Mutating a minibinder against a Mesorhabditis belari bHLH protein

The target is a BHLH domain-containing protein from Mesorhabditis belari.

Target sequence: SCLQVRGSSQGPVPSADDPEHYRDRRKKDIHNMIERRRRYNINDRIKELGLMLPKGASEEMKLNKGTILKASCDYIRQLQKDRDSMIKQQQQQNKLENAAKQYADRVR

Starting binder sequence: MDREEEKDEEEIVKKIDEHLGPLIKILVEVVKLLVEELARGGDGDGGDPGDEEEDEELLDVVDPILGILEQLHRSDDEDGPPD

Here is the predicted structure of the unmutated complex.
Amino acid sequence: SCLQVRGSSQGPVPSADDPEHYRDRRKKDIHNMIERRRRYNINDRIKELGLMLPKGASEEMKLNKGTILKASCDYIRQLQKDRDSMIKQQQQQNKLENAAKQYADRVR
Amino acid sequence: MDREEEKDEEEIVKKIDEHLGPLIKILVEVVKLLVEELARGGDGDGGDPGDEEEDEELLDVVDPILGILEQLHRSDDEDGPPD
Repeated sequence: SCLQVRGSSQGPVPSADDPEHYRDRRKKDIHNMIERRRRYNINDRIKELGLMLPKGASEEMKLNKGTILKASCDYIRQLQKDRDSMIKQQQQQNKLENAAKQYADRVR
Repeated sequence: MDREEEKDEEEIVKKIDEHLGPLIKILVEVVKLLVEELARGGDGDGGDPGDEEEDEELLDVVDPILGILEQLHRSDDEDGPPD
């Protein structure tokens, strides 16, 4: 350990800050760039969701990422309801067809 | 029973699934990215209130999204989750 004179802390060179300060700052800059890139990816995906939504709400949703995500959830649930209704309608049609077939056979 | 009506309904379901697929895929990707952000504990770097307010709003939407995914999971499998 290279001892500096105890009475002069304002020595000629603050050697403790030069290289580690630059490395710490560079690490921070790299972390910030990585985090910014992650946010760009999320933002891009949210914009894709907004483009797939029904027209009419798109202008307000451009102002708020949470609004686009919420509208996407609502749209997906609407599509799921439509899909489930068609499946139930198909199943009910099949039941009616089978019942009519059995009844027609009995009339004989 | 009219078999043409049965095919028409099946075609409509197929069209709905074609719309649902891309929406769910993108939504899952967004949730994955948000969960990765949470796993990092990402407030150690910034401490900026503005960015965290926007992130908090996005995180508020995660619960509804997970509900949608759970509903899809339930519809596909009655007895057991796929994992």

Every structure and outcome here comes from prediction, with no binding measured.

The 83-residue binder lays two helices against a helical stretch of the target. In helix 1, I12, V13, I16 and L20 cover the target from M86 back to I76, while L23, I26, V30 and L33 extend the contact toward target I42. Helix 2 meets target K65, L69 and C73. Binder D17, E29, E54 and D55 form salt bridges. Mutations always refer to the binder, and each mutant is compared with the baseline, the best design so far.

1. P82L leaves predicted affinity essentially unchanged. Neither proline nor leucine makes steady contact with the target from this loop near the binder's C terminus. The starting design remains the baseline.

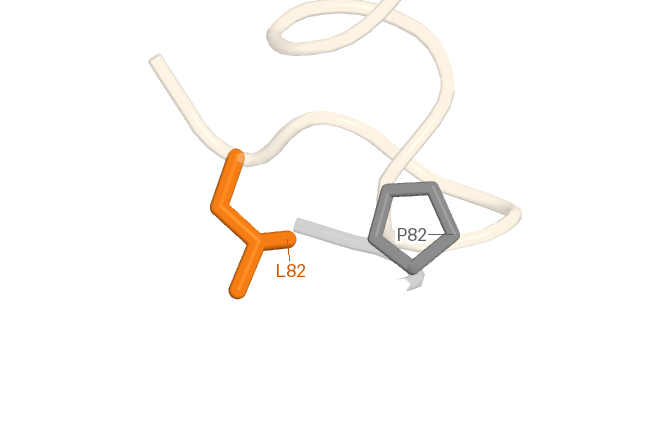
P82L, with no target residue near enough to draw; close-ups show the old side chain in gray, the new in orange and target residues in blue. Only one of the repeated predictions is pictured each time, with dashes for its possible hydrogen bonds; the description keeps to bonds found in a majority of the models.

2. E6A+E29N is computed to be about neutral and is not kept. In helix 1, alanine gives up a hydrogen bond to target Q90 but removes a negative charge near target E97. Asparagine loses the salt bridge to target R45. These polar contacts appear dispensable, although opposing effects could cancel.

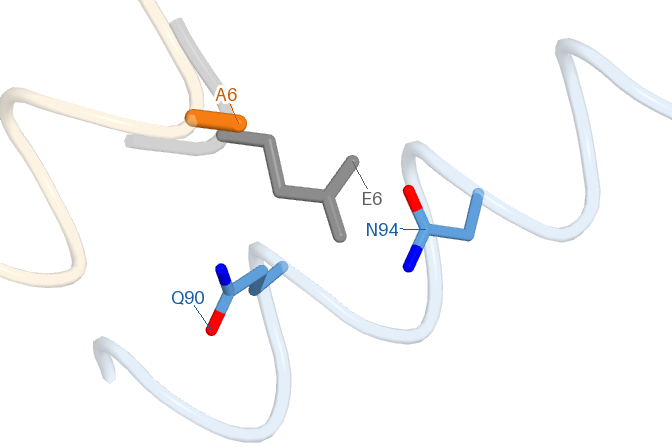
E6A with target Q90 and N94.

3. With H19K+P82L, predicted affinity increases. In helix 1, H19 only grazes target L79, and lysine grazes both Y75 and L79. L82 still has no steady partner, while binder V61 gains contact with target K70. Since P82L alone was neutral, H19K is the likelier cause, though such light contacts hardly explain the gain. Both mutations enter the baseline.

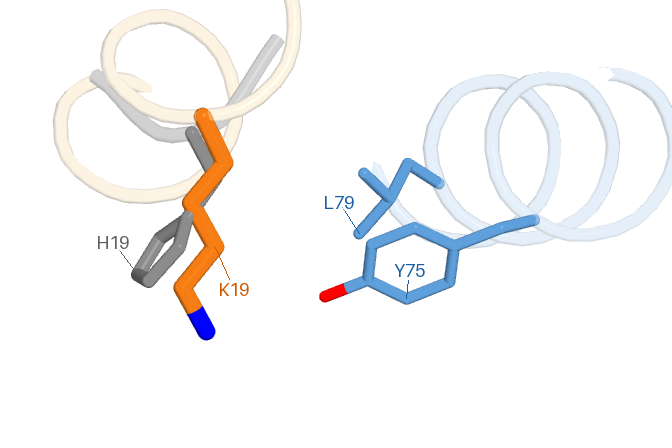
H19K with target Y75 and L79.

4. E6K+V30A makes no appreciable difference to predicted affinity. Lysine turns the repulsion from target E97 into a salt bridge and hydrogen-bonds to target N94. Midway along helix 1, alanine loses valine's packing against target R45 and I46. A polar gain may offset a packing loss, and neither mutation is retained.

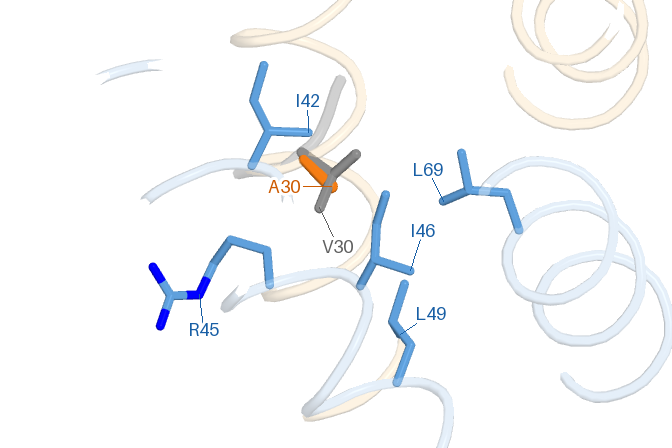
V30A with target I42, R45, I46, L49 and L69.

5. L20Y+E37D is computed to be strongly unfavorable. In the baseline, L20 nestles against target I76, L79 and Q80, and E37 pairs with target R39. The mutant cannot be placed reliably, so its contacts are unknown. Tyrosine may be too bulky, or aspartate too short to reach its partner. Both are dropped.

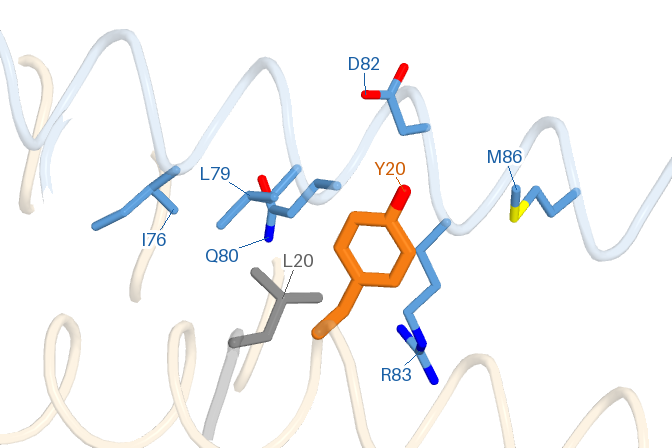
L20Y with target I76, L79, Q80 and R83 among the surrounding residues.

6. Predicted affinity increases with I26M+D63R. In helix 1, I26 touches target R45, E48, L49 and M52, whereas methionine concentrates on the hydrophobic L49 and M52. Neighboring binder L27 gains target I76. Position 63, in helix 2, has no steady contact before or after. A flexible methionine may fit this patch better, but its effect is not separated from the charge reversal. This pair joins the baseline.

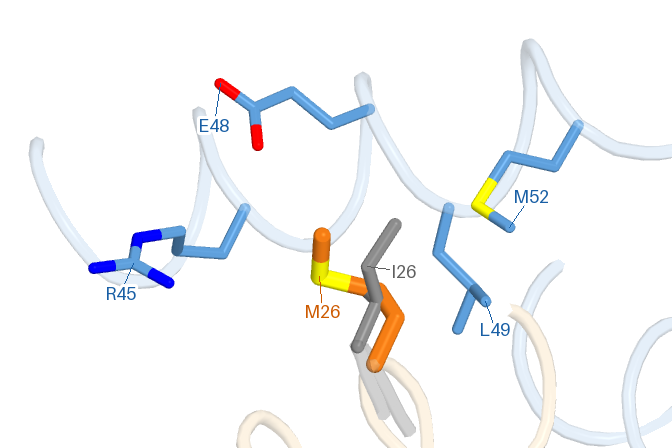
I26M with target R45, E48, L49 and M52.

7. L20I decreases predicted affinity and is discarded. Isoleucine keeps contact with target L79 and Q80 but loses I76. The two side chains have the same size, so shape probably matters: branching closer to the backbone may prevent isoleucine from filling the space as leucine does.

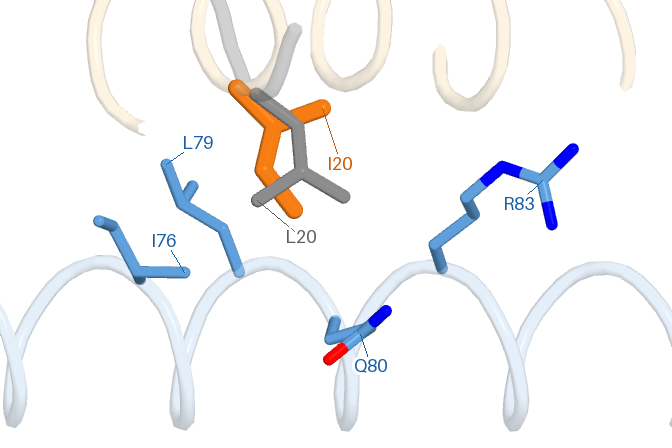
L20I with target I76, L79, Q80 and R83.

8. For D17Q, predicted affinity holds roughly steady. Glutamine still lies against target R83 but cannot form aspartate's salt bridge, and binder L20 now also touches that arginine. The charge at this helix 1 position seems optional. The baseline keeps D17.

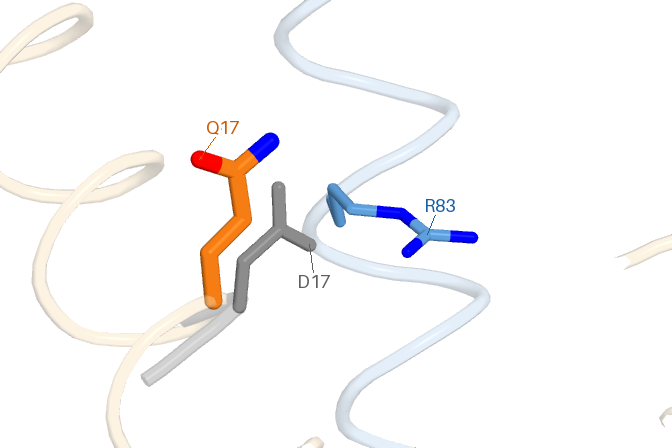
D17Q with target R83.

9. E10R is computed to have little effect. Near the start of helix 1, glutamate hydrogen-bonds to target Q90, which arginine only brushes. As with position 6, a bond to Q90 appears to add little, and the mutation is left behind.

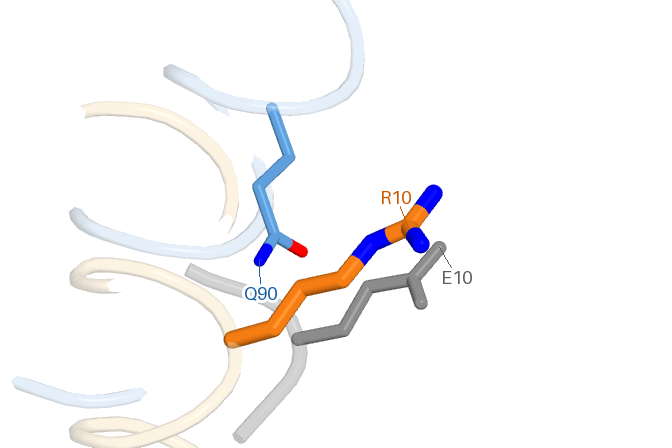
E10R with target Q90.

10. Predicted affinity decreases for I12L+L33I. Position 12 contacts target M86 with either side chain. Further along helix 1, I33 keeps target I42 and adds R38, but binder E37 loses its packing on I42 and binder R40 its packing on R38. These swaps may disturb their neighbors, though neither can be blamed individually. The baseline stands.

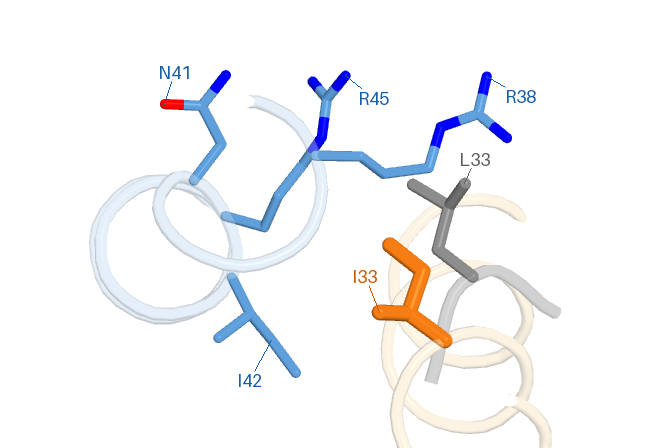
L33I with target R38, N41, I42 and R45.

11. L34K+I68L is computed to be unfavorable. In helix 1, L34 sits against target I42 and L69, while lysine barely reaches I42. In helix 2, leucine trades I68's contacts with target C73 and R77 for I76. Putting a charge beside a hydrophobic patch is a plausible cost, but the helix 2 repacking may also contribute. Neither is adopted.

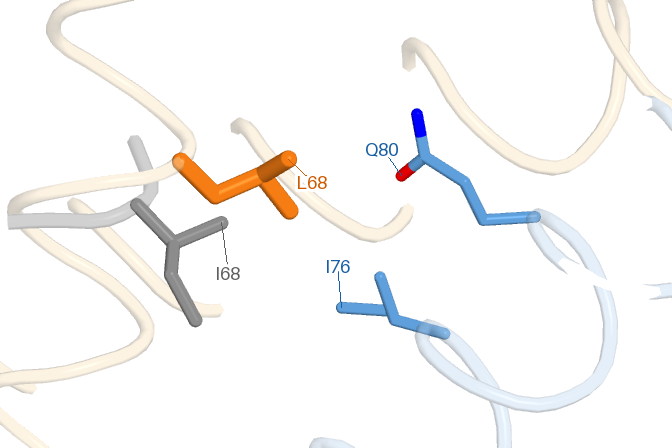
I68L with target I76 and Q80, the old binder overlaid on the new pose.

12. L72D increases predicted affinity. This helix 2 leucine rests on target Q80, which aspartate scarcely touches. Elsewhere, binder M26, D51 and L58 gain packing on target R45, R39 and L69, respectively, while some other contacts lapse. The local change does not explain the gain; subtle repacking or added negative charge near an arginine-rich target might. D72 becomes part of the baseline.

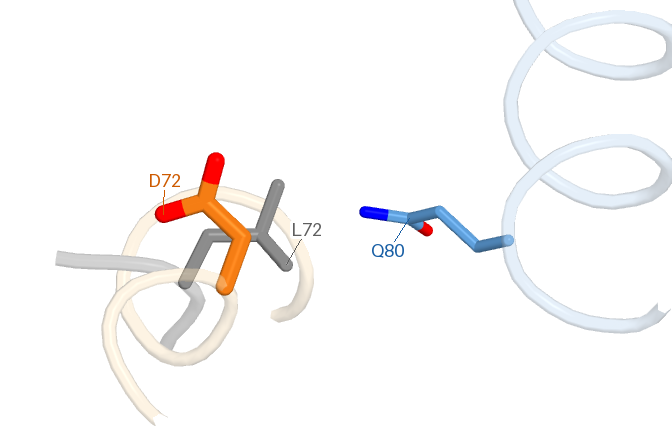
L72D with target Q80, the old binder overlaid on the new pose.

13. With V30I+Q71H, predicted affinity decreases. Isoleucine keeps target R45 but exchanges I46 for L49, and position 71 in helix 2 remains without a steady partner. The binder shifts, with I12 moving from target M86 to Q90. Since alanine at 30 was tolerated in an earlier pair, extra bulk may be the problem, although Q71H is not excluded. Both are set aside.

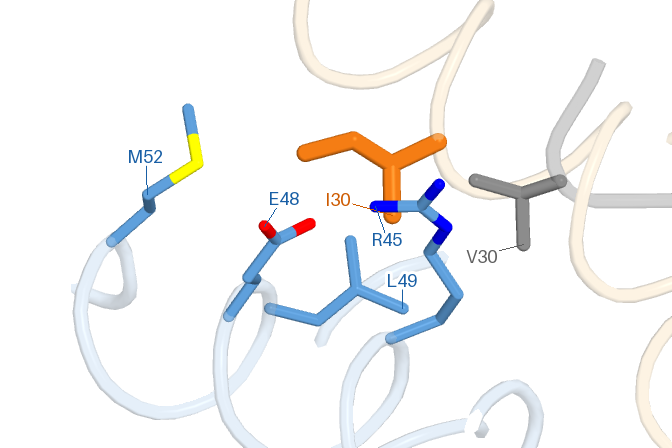
V30I with target R45, E48, L49 and M52, the old binder overlaid on the new pose.

14. E57I sharply decreases predicted affinity. In helix 2, E57 has no steady contact, while isoleucine packs against target G66. However, the salt bridges from binder E37 to target R38 and binder D55 to target R39 disappear. The glutamate may help through overall charge, or isoleucine may nudge the helix out of place. E57 stays.

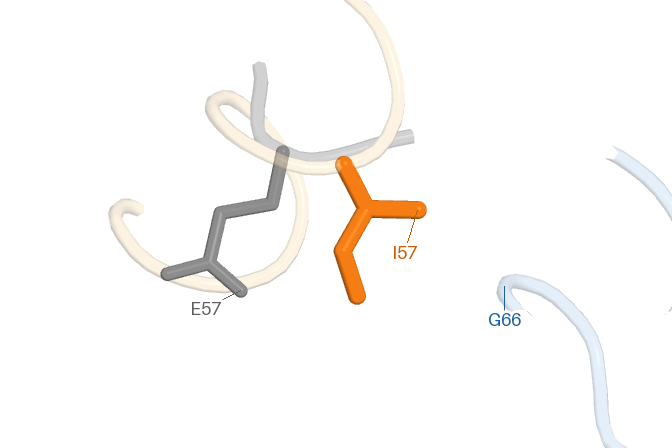
E57I with target G66.

15. D51F is computed to be highly unfavorable and is not kept. Early in helix 2, aspartate both packs against target R39 and forms a salt bridge with it. Phenylalanine only skims target R39 and I42, and binder V62 and I65 lose packing further along the helix. This site appears to need charge pairing more than hydrophobic bulk.

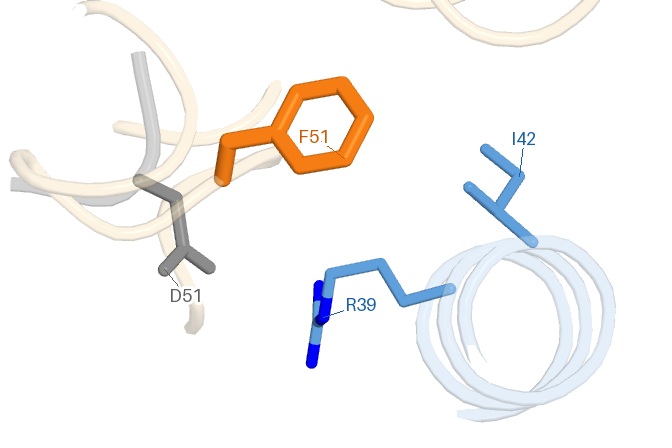
D51F with target R39 and I42.

16. Predicted affinity decreases steeply with V13M+G41K. In helix 1, methionine keeps target M86 but trades R83 for I87. In the connecting loop, lysine brings a positive charge close to target R39, where glycine had no steady contact. Binder E37 and D55 lose their salt bridges to target R38 and R39. Repulsion is a reasonable suspect, though V13M may share the cost. The baseline is unchanged.

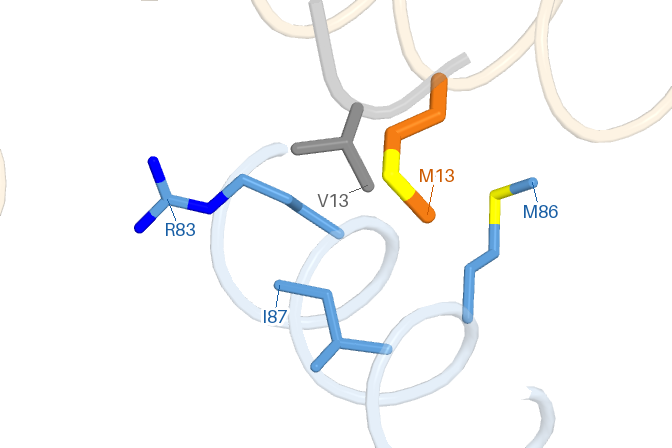
V13M with target R83, M86 and I87.

17. M26L+V61T is computed to be very unfavorable. M26 packs against target R45, L49 and M52, and V61 against target L69 and K70; neither replacement holds a steady contact. The binder shifts, and its E9 and I12 leave target M86. Altering leucine's neighbors across one patch while adding threonine's hydroxyl to another may loosen both helices, but the effects cannot be separated. Neither mutation is kept.

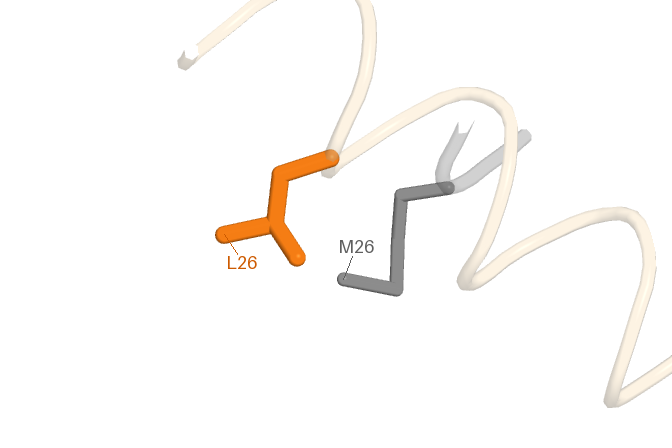
M26L, the old binder overlaid on the new pose, with no target residue near enough to draw.

The best design is mutant 12, which carries H19K+I26M+D63R+L72D+P82L. Its predicted affinity is far higher than that of the start, and its interface is modelled with confidence.

Final binder sequence: MDREEEKDEEEIVKKIDEKLGPLIKMLVEVVKLLVEELARGGDGDGGDPGDEEEDEELLDVVRPILGILEQDHRSDDEDGPLD

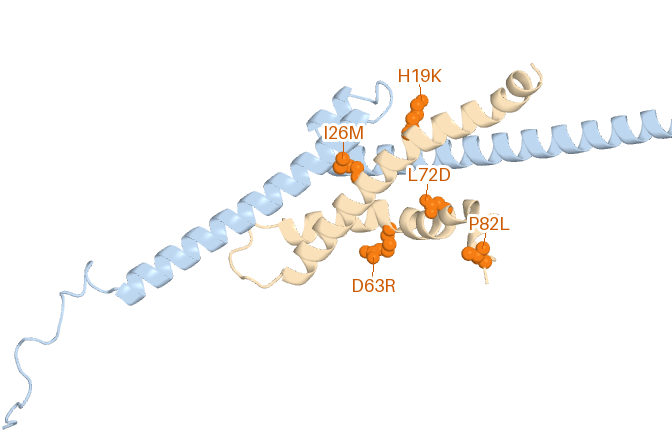
The final complex, with the target in pale blue, the binder in pale orange and side chains that differ from the start as orange spheres.

The predictions favor a continuous, well-fitted hydrophobic face. On binder helix 1, I12, V13 and I16 cover target M86 and L79, while L20, L23, M26, L27, V30 and L33 follow the surface from target I76 through M52 and L49 to I42. On helix 2, L58, V61, V62 and I65 cover target L69 and C73. Leucine is preferred over isoleucine at binder position 20. Evidence from paired mutations more tentatively supports methionine at 26, valine at 61, a small side chain at 30 and lysine at 19.

Around target R38, R39 and K65, the predictions favor acidic binder residues: D51 most clearly, alongside E37, E54, D55 and nearby E57. Aspartate also outperforms leucine at 72, whereas binder positions 6, 10 and 17 look tolerant. They argue against replacing D51 or E57 with hydrophobic residues, and suggest caution with added positive charge near target R39 or with extra bulk and polar groups in the packed face.